# Shaping a nanobody against a lipocalin-like protein

The target is a lipocalin-like domain-containing protein from Ignavibacteria.

Target sequence: MNCFNSYFFLFLIFIAGNITAQSESSFNANFDLSRVEGVWIIDLRPTPDSEPYLKEFVIENIEGNSFSGIFYDTDFENGSFNLSWDKLYFAFTTKDASNTYFHSGYVEEEIMYGISFSPERSFTAPWRGKKND

Starting nanobody, numbered sequentially rather than by an antibody scheme: QVQLQESGGGLVQAGGSLRLSCAASGSIGDVRYSGWYRQAPGKQRELLASILNSGGISYADSVKDRFTISRDNAKNTVYLQINSLKPEDTAVYYCNSRQREKRGTITSYWGQGTQVTVSS

Every structure and binding change described here is a computational prediction, not an experimental observation.

## The CDR2 and CDR3 contacts

What happens when the nanobody takes Tyr59 to Met and Ile106 to Val? Tyr59, in CDR2, makes a backbone-to-backbone hydrogen bond with the target's Asp133. Ile106, in CDR3, rests against the target's Ile70, Asp73 and Asp75.

Result: This candidate scores below the starting design. Its placement on the target is uncertain, so there are no reliable contacts to explain why.

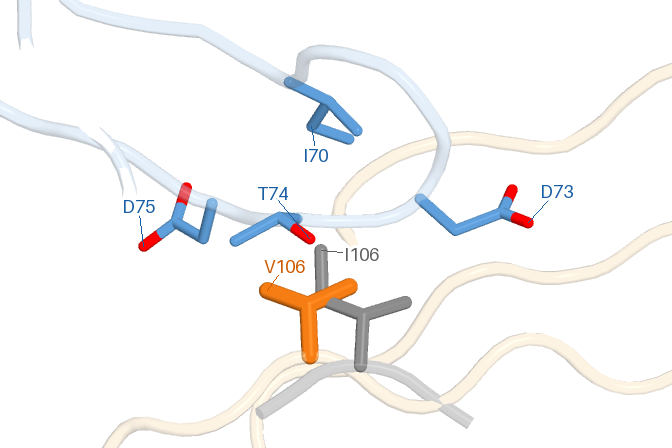
Ile106 to Val near the target's Ile70, Asp73 and Asp75, with the old side chain gray, the new one orange and target residues blue. Each close-up shows one of several predicted models, with close polar atoms joined by dashes; the discussion ignores those that don't recur across predictions.

How does CDR2 respond to Ser58 to Gly with Tyr59 to Trp? Ser58 lies against the target's Val39, next to Tyr59's backbone bond with Asp133.

Result: The starting design stays ahead, with the pair scoring below it and finding no dependable binding position. Glycine could loosen the strand or tryptophan could crowd it, but both are guesses.

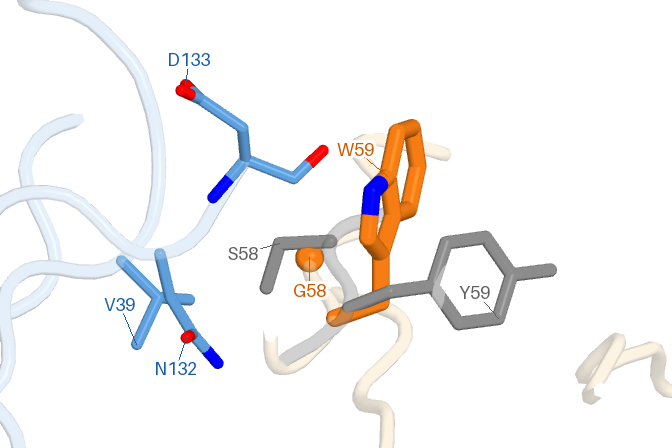
Ser58 to Gly and Tyr59 to Trp, overlaid on the earlier design's pose, with the target's Val39, Asn132 and Asp133.

## The strands around the target's Val58

What about Tyr33 to Ile together with Gly56 to Lys? Tyr33, in CDR1, leans on the target's Val58, while Gly56, in CDR2, has no lasting contact.

Result: The candidate scores above the starting design and becomes the current lead, carrying both changes forward. Ile33 touches the target's Val58 and Ile70, a natural match of aliphatic side chains. Lys56 reaches the target's Glu37 and Gly38, though it also nears the like-charged Lys131. Either gain could outweigh the loss of the nanobody's Gly104 backbone bond to Asp75.

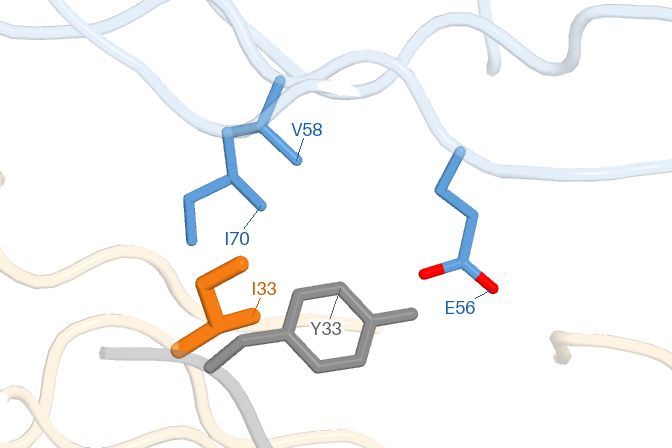
Tyr33 to Ile beside the target's Glu56, Val58 and Ile70.

How do Ile33 to Leu and Tyr59 to Pro fare? Ile33 covers the target's Val58 and Ile70, and Tyr59 holds the backbone bond to Asp133.

Result: Together they score below the current lead. Leu33 only grazes the target's Val39, Val58 and Ile70, and Pro59 meets Asp133 without the hydrogen bond. Neighboring contacts shift, and the nanobody's Arg98 gains a salt bridge to Asp73. Looser packing and the missing backbone bond are both plausible costs.

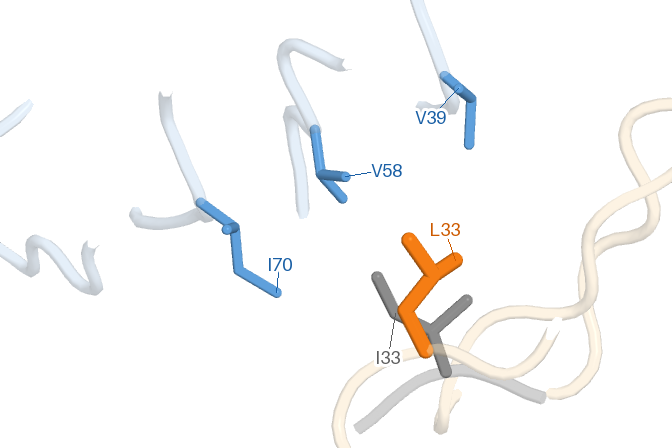
Ile33 to Leu with the target's Val39, Val58 and Ile70.

## The acidic patch and the target's C-terminus

What does Gly104 to Ser do on its own? This CDR3 glycine now only brushes the target's Asp75.

Result: The change scores below the current lead. Serine touches Asp75 just as lightly, so the contacts offer no explanation. The loop may prefer the backbone freedom of glycine.

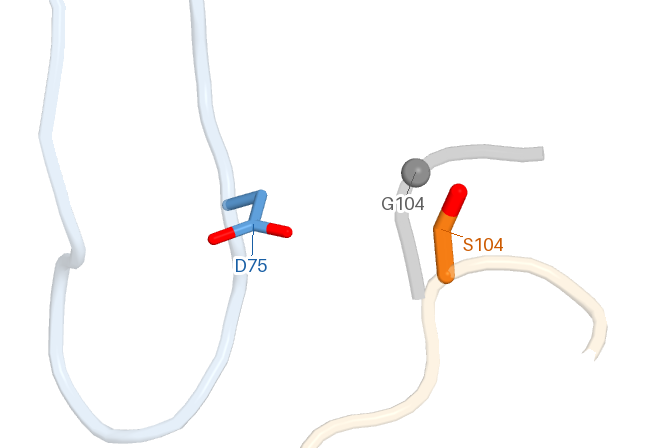
Gly104 to Ser near the target's Asp75.

What follows from Arg32 to Trp with Tyr59 to Gln? Arg32, in CDR1, forms salt bridges with the target's Glu60 and Asp75 and lies against Ile70. Tyr59 bonds to the backbone of Asp133.

Result: This candidate scores far below the current lead, and its position on the target is unresolved. Tryptophan cannot supply arginine's charge, a likely cost beside two acids, though Gln59 may contribute too.

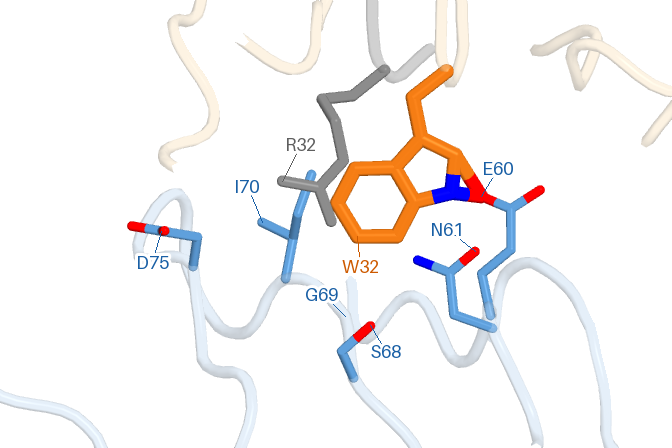
Arg32 to Trp among the target's Glu60, Gly69, Ile70 and Asp75.

How does Ser58 to Thr compare? In the current lead, this CDR2 serine sits against the target's Asn132.

Result: Threonine scores below serine. It keeps the hydroxyl and the Asn132 contact, leaving no visible reason for the drop.

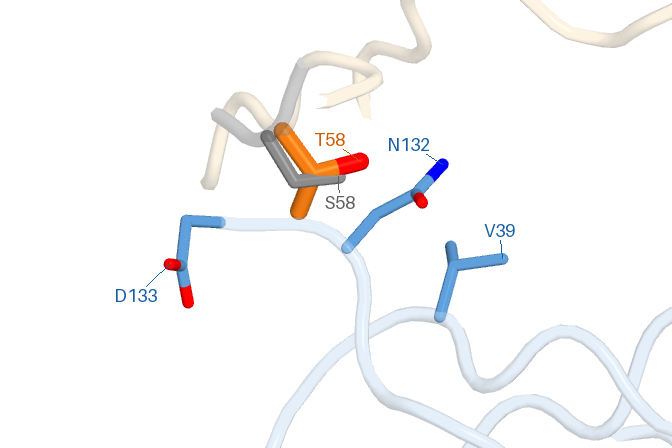
Ser58 to Thr with the target's Val39, Asn132 and Asp133.

And Ser108 to His? Ser108, toward the end of CDR3, makes only glancing contact with the target's Asp73.

Result: The candidate scores far below the current lead, even though His108 forms a hydrogen bond with Asp73. The contacts do not account for this, and a new hydrogen bond is evidently no guarantee of better predicted binding.

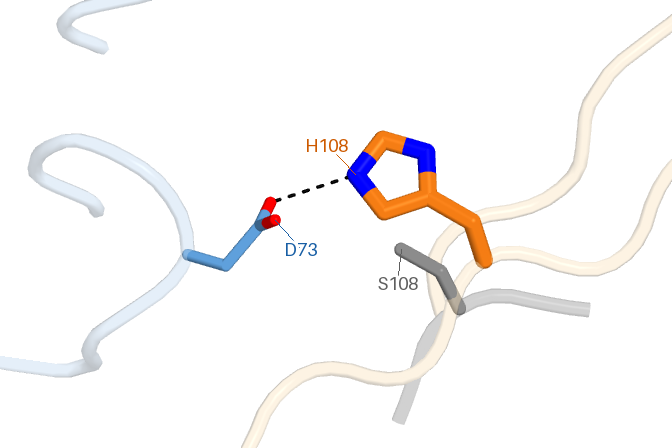
Ser108 to His beside the target's Asp73.

What comes of Tyr59 to Trp paired with Arg100 to Val? Tyr59 has its backbone link to the target's Asp133, and Arg100, in CDR3, forms salt bridges with Asp75 and Glu77.

Result: Scoring far below the current lead, this pair yields no trustworthy model of the complex. Valine removes a positive charge facing two acids, which probably hurts. Trp59 also appeared in an earlier unsuccessful pair, however, so the cause remains open.

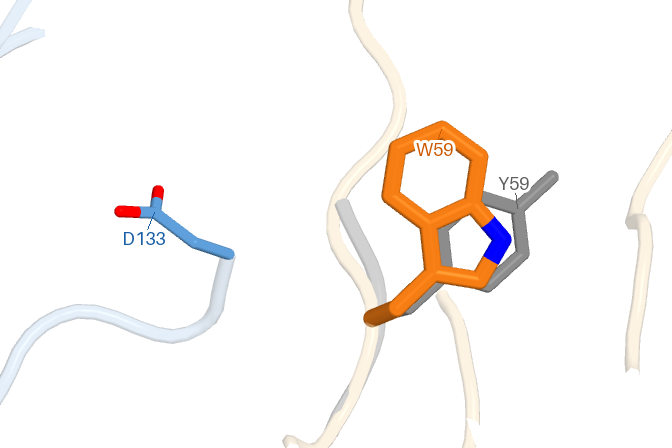
Tyr59 to Trp next to the target's Asp133.

What if CDR3 takes Arg100 to Lys and Glu101 to Thr? Arg100 pairs with the target's Asp75 and Glu77, while Glu101 has no consistent partner.

Result: The candidate scores above the current lead and replaces it. Lys100 keeps only the Asp75 salt bridge, and Thr101 stays out of contact. Elsewhere, the nanobody's Lys64 reaches Asp133 and its Ile106 leaves Ile70. Removing a negative charge near an acidic surface may help, but neither change is tested alone.

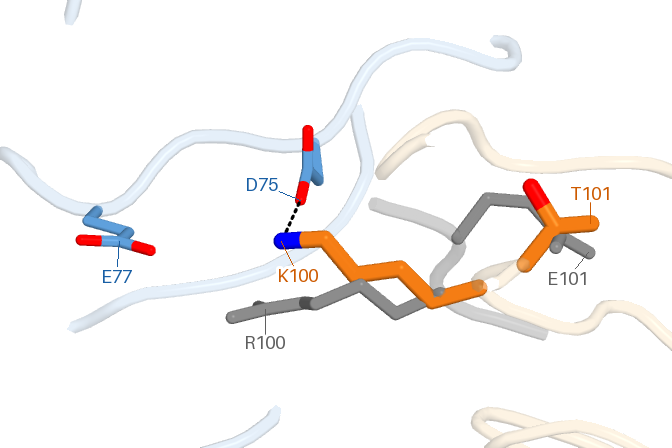
Arg100 to Lys and Glu101 to Thr with the target's Asp75 and Glu77.

## Around the target's Glu37 and Asp75

How do Lys56 to Ser and Lys100 to Arg perform? Lys56 now hydrogen-bonds to the backbone of the target's Ser34 and lies along Glu37 and Gly38, near Lys131. Lys100 pairs with Asp75.

Result: They score far below the current lead, with no reliable binding position. Serine is probably too short to replace the lysine contacts, although the return to Arg100 could also matter.

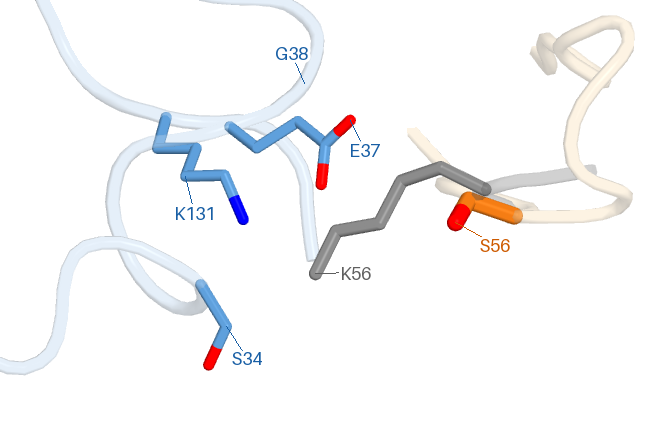
Lys56 to Ser near the target's Ser34, Glu37, Gly38 and Lys131.

What is the effect of Ile57 to Leu with Ile106 to Val? Ile57, in CDR2, skims the target's Asp133, and Ile106 rests on Asp75.

Result: This candidate scores about level with the current lead, and neither change is kept. Both new residues make the same contacts as the old ones, as suits such conservative swaps. Nearby, the nanobody's Ser58 trades Asp133 for Val39, its Asp61 loses a salt bridge to Lys130, and its Arg98 no longer packs against the target's Glu56.

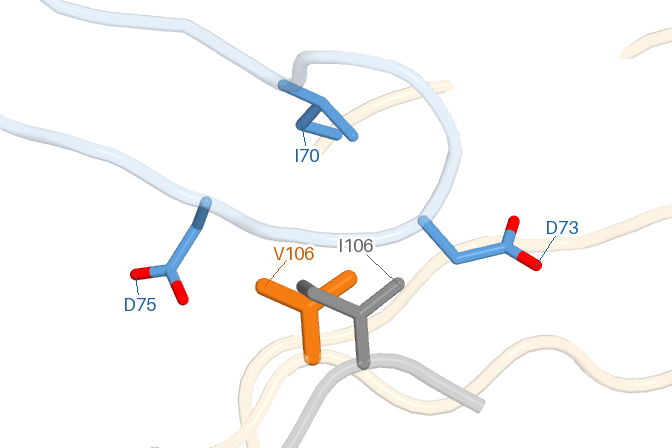
Ile106 to Val with the target's Ile70, Asp73 and Asp75.

Where do Ile33 to Val and Arg103 to Glu leave the design? Ile33 sits on the target's Val58. Arg103, in CDR3, initially paired with the target's Glu77 but no longer has a stable contact.

Result: The pair scores above the current lead, and both changes carry forward. Val33 keeps the Val58 contact, while Glu103 has no steady partner. CDR3 settles differently: Arg98 bonds to the backbone of the target's Tyr72 but gives up packing on Glu56, Lys100 nestles against Asp75, and Ile106 regains Ile70. The benefit may be indirect, and since this pair adds an acid, net charge alone is a poor guide.

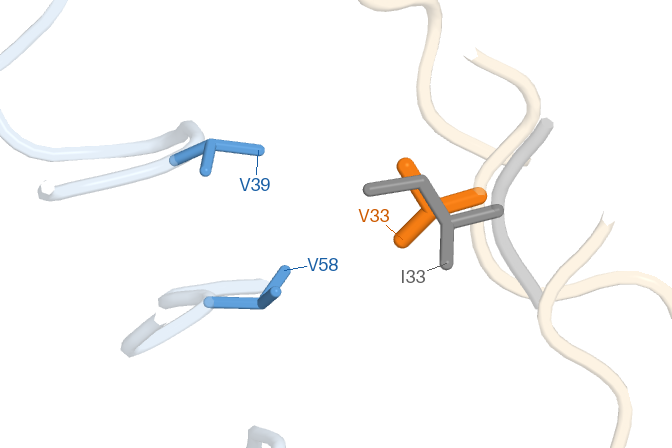
Ile33 to Val beside the target's Val39 and Val58.

What happens with Lys56 to Gly and Lys100 to Arg, both starting residues? Lys56 contacts the target's Ser34 and Glu37 near Lys131, and Lys100 is both packed against and paired with Asp75.

Result: The double reversal scores far below the current lead. Gly56 loses its hold on the target and the nanobody's Leu52 slips off Val58, while Arg100 retains the Asp75 salt bridge. That points toward Lys56 as the greater loss, though both candidates that remove it also restore Arg100.

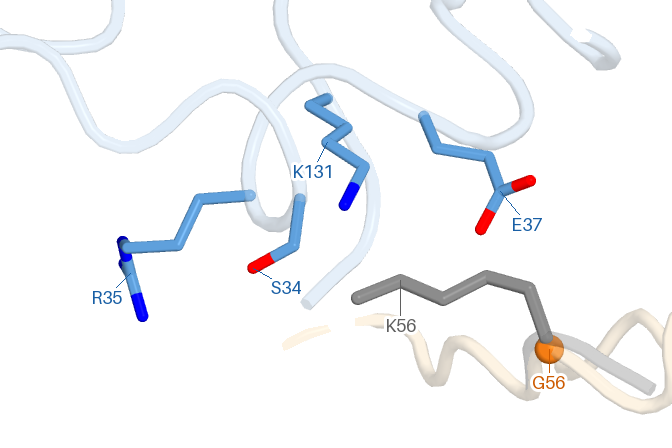
Lys56 to Gly near the target's Ser34, Glu37 and Lys131.

## CDR2 and the neighboring salt bridges

How is Ser50 to Leu received? Ser50, at the base of CDR2, just reaches the target's Val39.

Result: Leucine scores far below serine. It presses against the target's Val39 and Glu56, and the nanobody's Ser58 gains hydrogen bonds to Asn132. In CDR1, however, Arg32 loses Ile70 and Asp75, and Val33 loses Val58. The extra bulk seems to lever that loop away from the target.

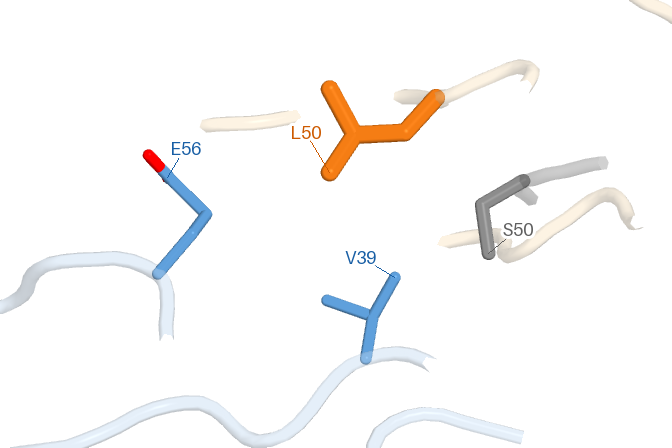
Ser50 to Leu with the target's Val39 and Glu56.

What about Tyr59 to Phe alongside Lys100 to Thr? Tyr59 makes the backbone bond to the target's Asp133, and Lys100 the salt bridge to Asp75.

Result: The candidate scores below the current lead. Phe59 only brushes the target's Asn132 and Asp133, and Thr100 has no lasting contact. Either loss could be responsible. The backbone bond does not use tyrosine's hydroxyl, so its disappearance suggests a shift in position.

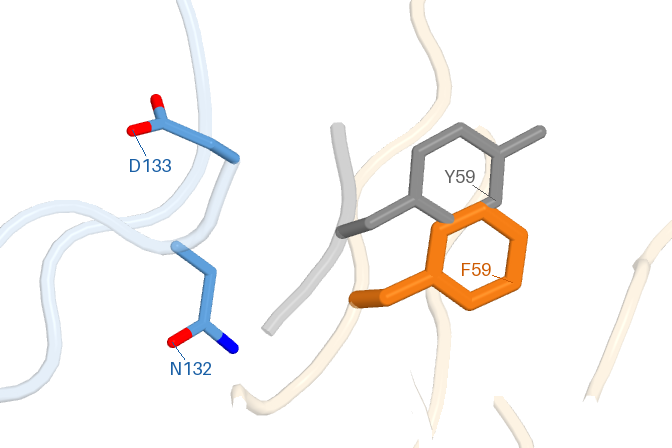
Tyr59 to Phe beside the target's Asn132 and Asp133.

What does Ile57 to Leu do by itself? Ile57 still has only a faint contact with the target's Asp133.

Result: This time it scores above the current lead and takes its place. Leu57 hardly touches Asp133 either, but other nanobody residues gain: Ser58 meets Val39, Tyr59 packs against Asp133, and Lys64 forms a salt bridge with it. Leucine may subtly reposition this stretch. The earlier tie included Val106 and began from a different lead, either of which could have masked the benefit.

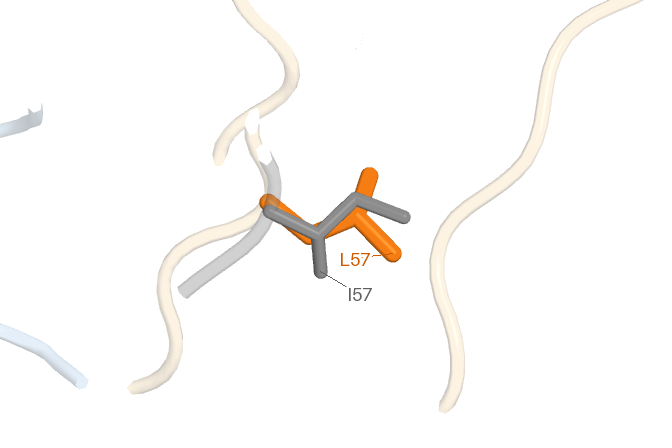
Ile57 to Leu, with no target residue close enough to be drawn.

How do Arg32 to Trp and Arg98 to Lys fare together? Arg32 pairs with the target's Glu60 and Asp75 and touches Ile70. Arg98, in CDR3, pairs with the target's Glu56 and bonds to the backbone of Tyr72.

Result: The pair scores below the current lead. Trp32 lies on the target's Gly69 and Ile70 without either salt bridge. Lys98 keeps Glu56 and touches Ile70 but loses the Tyr72 bond, and the nanobody's Lys64 loses its Asp133 salt bridge. The added packing apparently cannot replace these polar contacts.

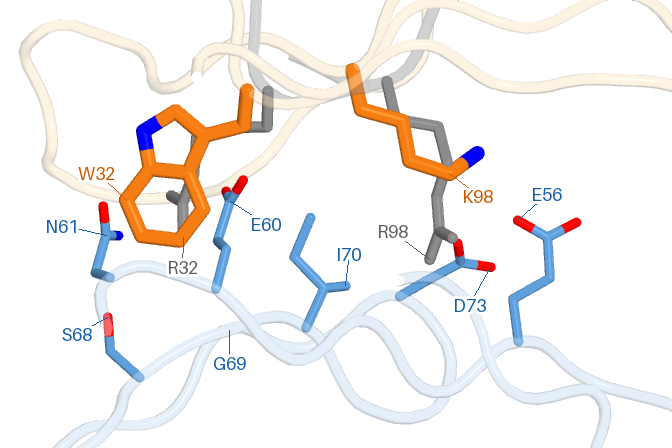
Arg32 to Trp and Arg98 to Lys among the target's Glu56, Glu60, Gly69 and Ile70.

## The whole interface

The best design carries Tyr33 to Val, Gly56 to Lys, Ile57 to Leu, Arg100 to Lys, Glu101 to Thr and Arg103 to Glu. It scores far above the starting nanobody, and its interface is predicted with confidence.

Final sequence: QVQLQESGGGLVQAGGSLRLSCAASGSIGDVRVSGWYRQAPGKQRELLASILNSGKLSYADSVKDRFTISRDNAKNTVYLQINSLKPEDTAVYYCNSRQKTKEGTITSYWGQGTQVTVSS

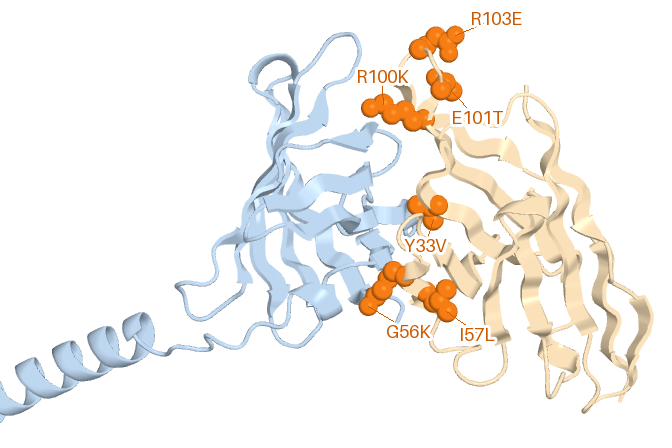
The whole final complex, with the target pale blue, the nanobody pale orange and side chains that differ from the start shown as orange spheres.

The predictions favor positive side chains aimed at the target's acids: Arg32 at Glu60 and Asp75, Arg98 at Glu56, and Lys100 at Asp75. They also favor the long reach of Lys56 toward Ser34 and Glu37. Most of this evidence comes from paired changes, so individual contributions remain uncertain.

Over the target's Val58, the preference is for a compact, beta-branched residue such as Val33, supported by Leu52. The nanobody's framework residues Tyr37 and Leu47 lie against the target's Glu56. Near the target's C-terminus, the favored arrangement is Leu57, Ser58 and Tyr59, with hydrogen bonds from the latter two to Asn132 and Asp133. Framework residues Asp61 and Lys64 add salt bridges to the target's Lys130 and Asp133.

The predictions argue against enlarging the nanobody's small Ser50, Ser58, Gly104 and Ser108, and against removing the positive charges that face the target. Every candidate that replaces Tyr59 also scores lower, though always with a second change. A new contact is worth judging by what happens to the rest of the interface.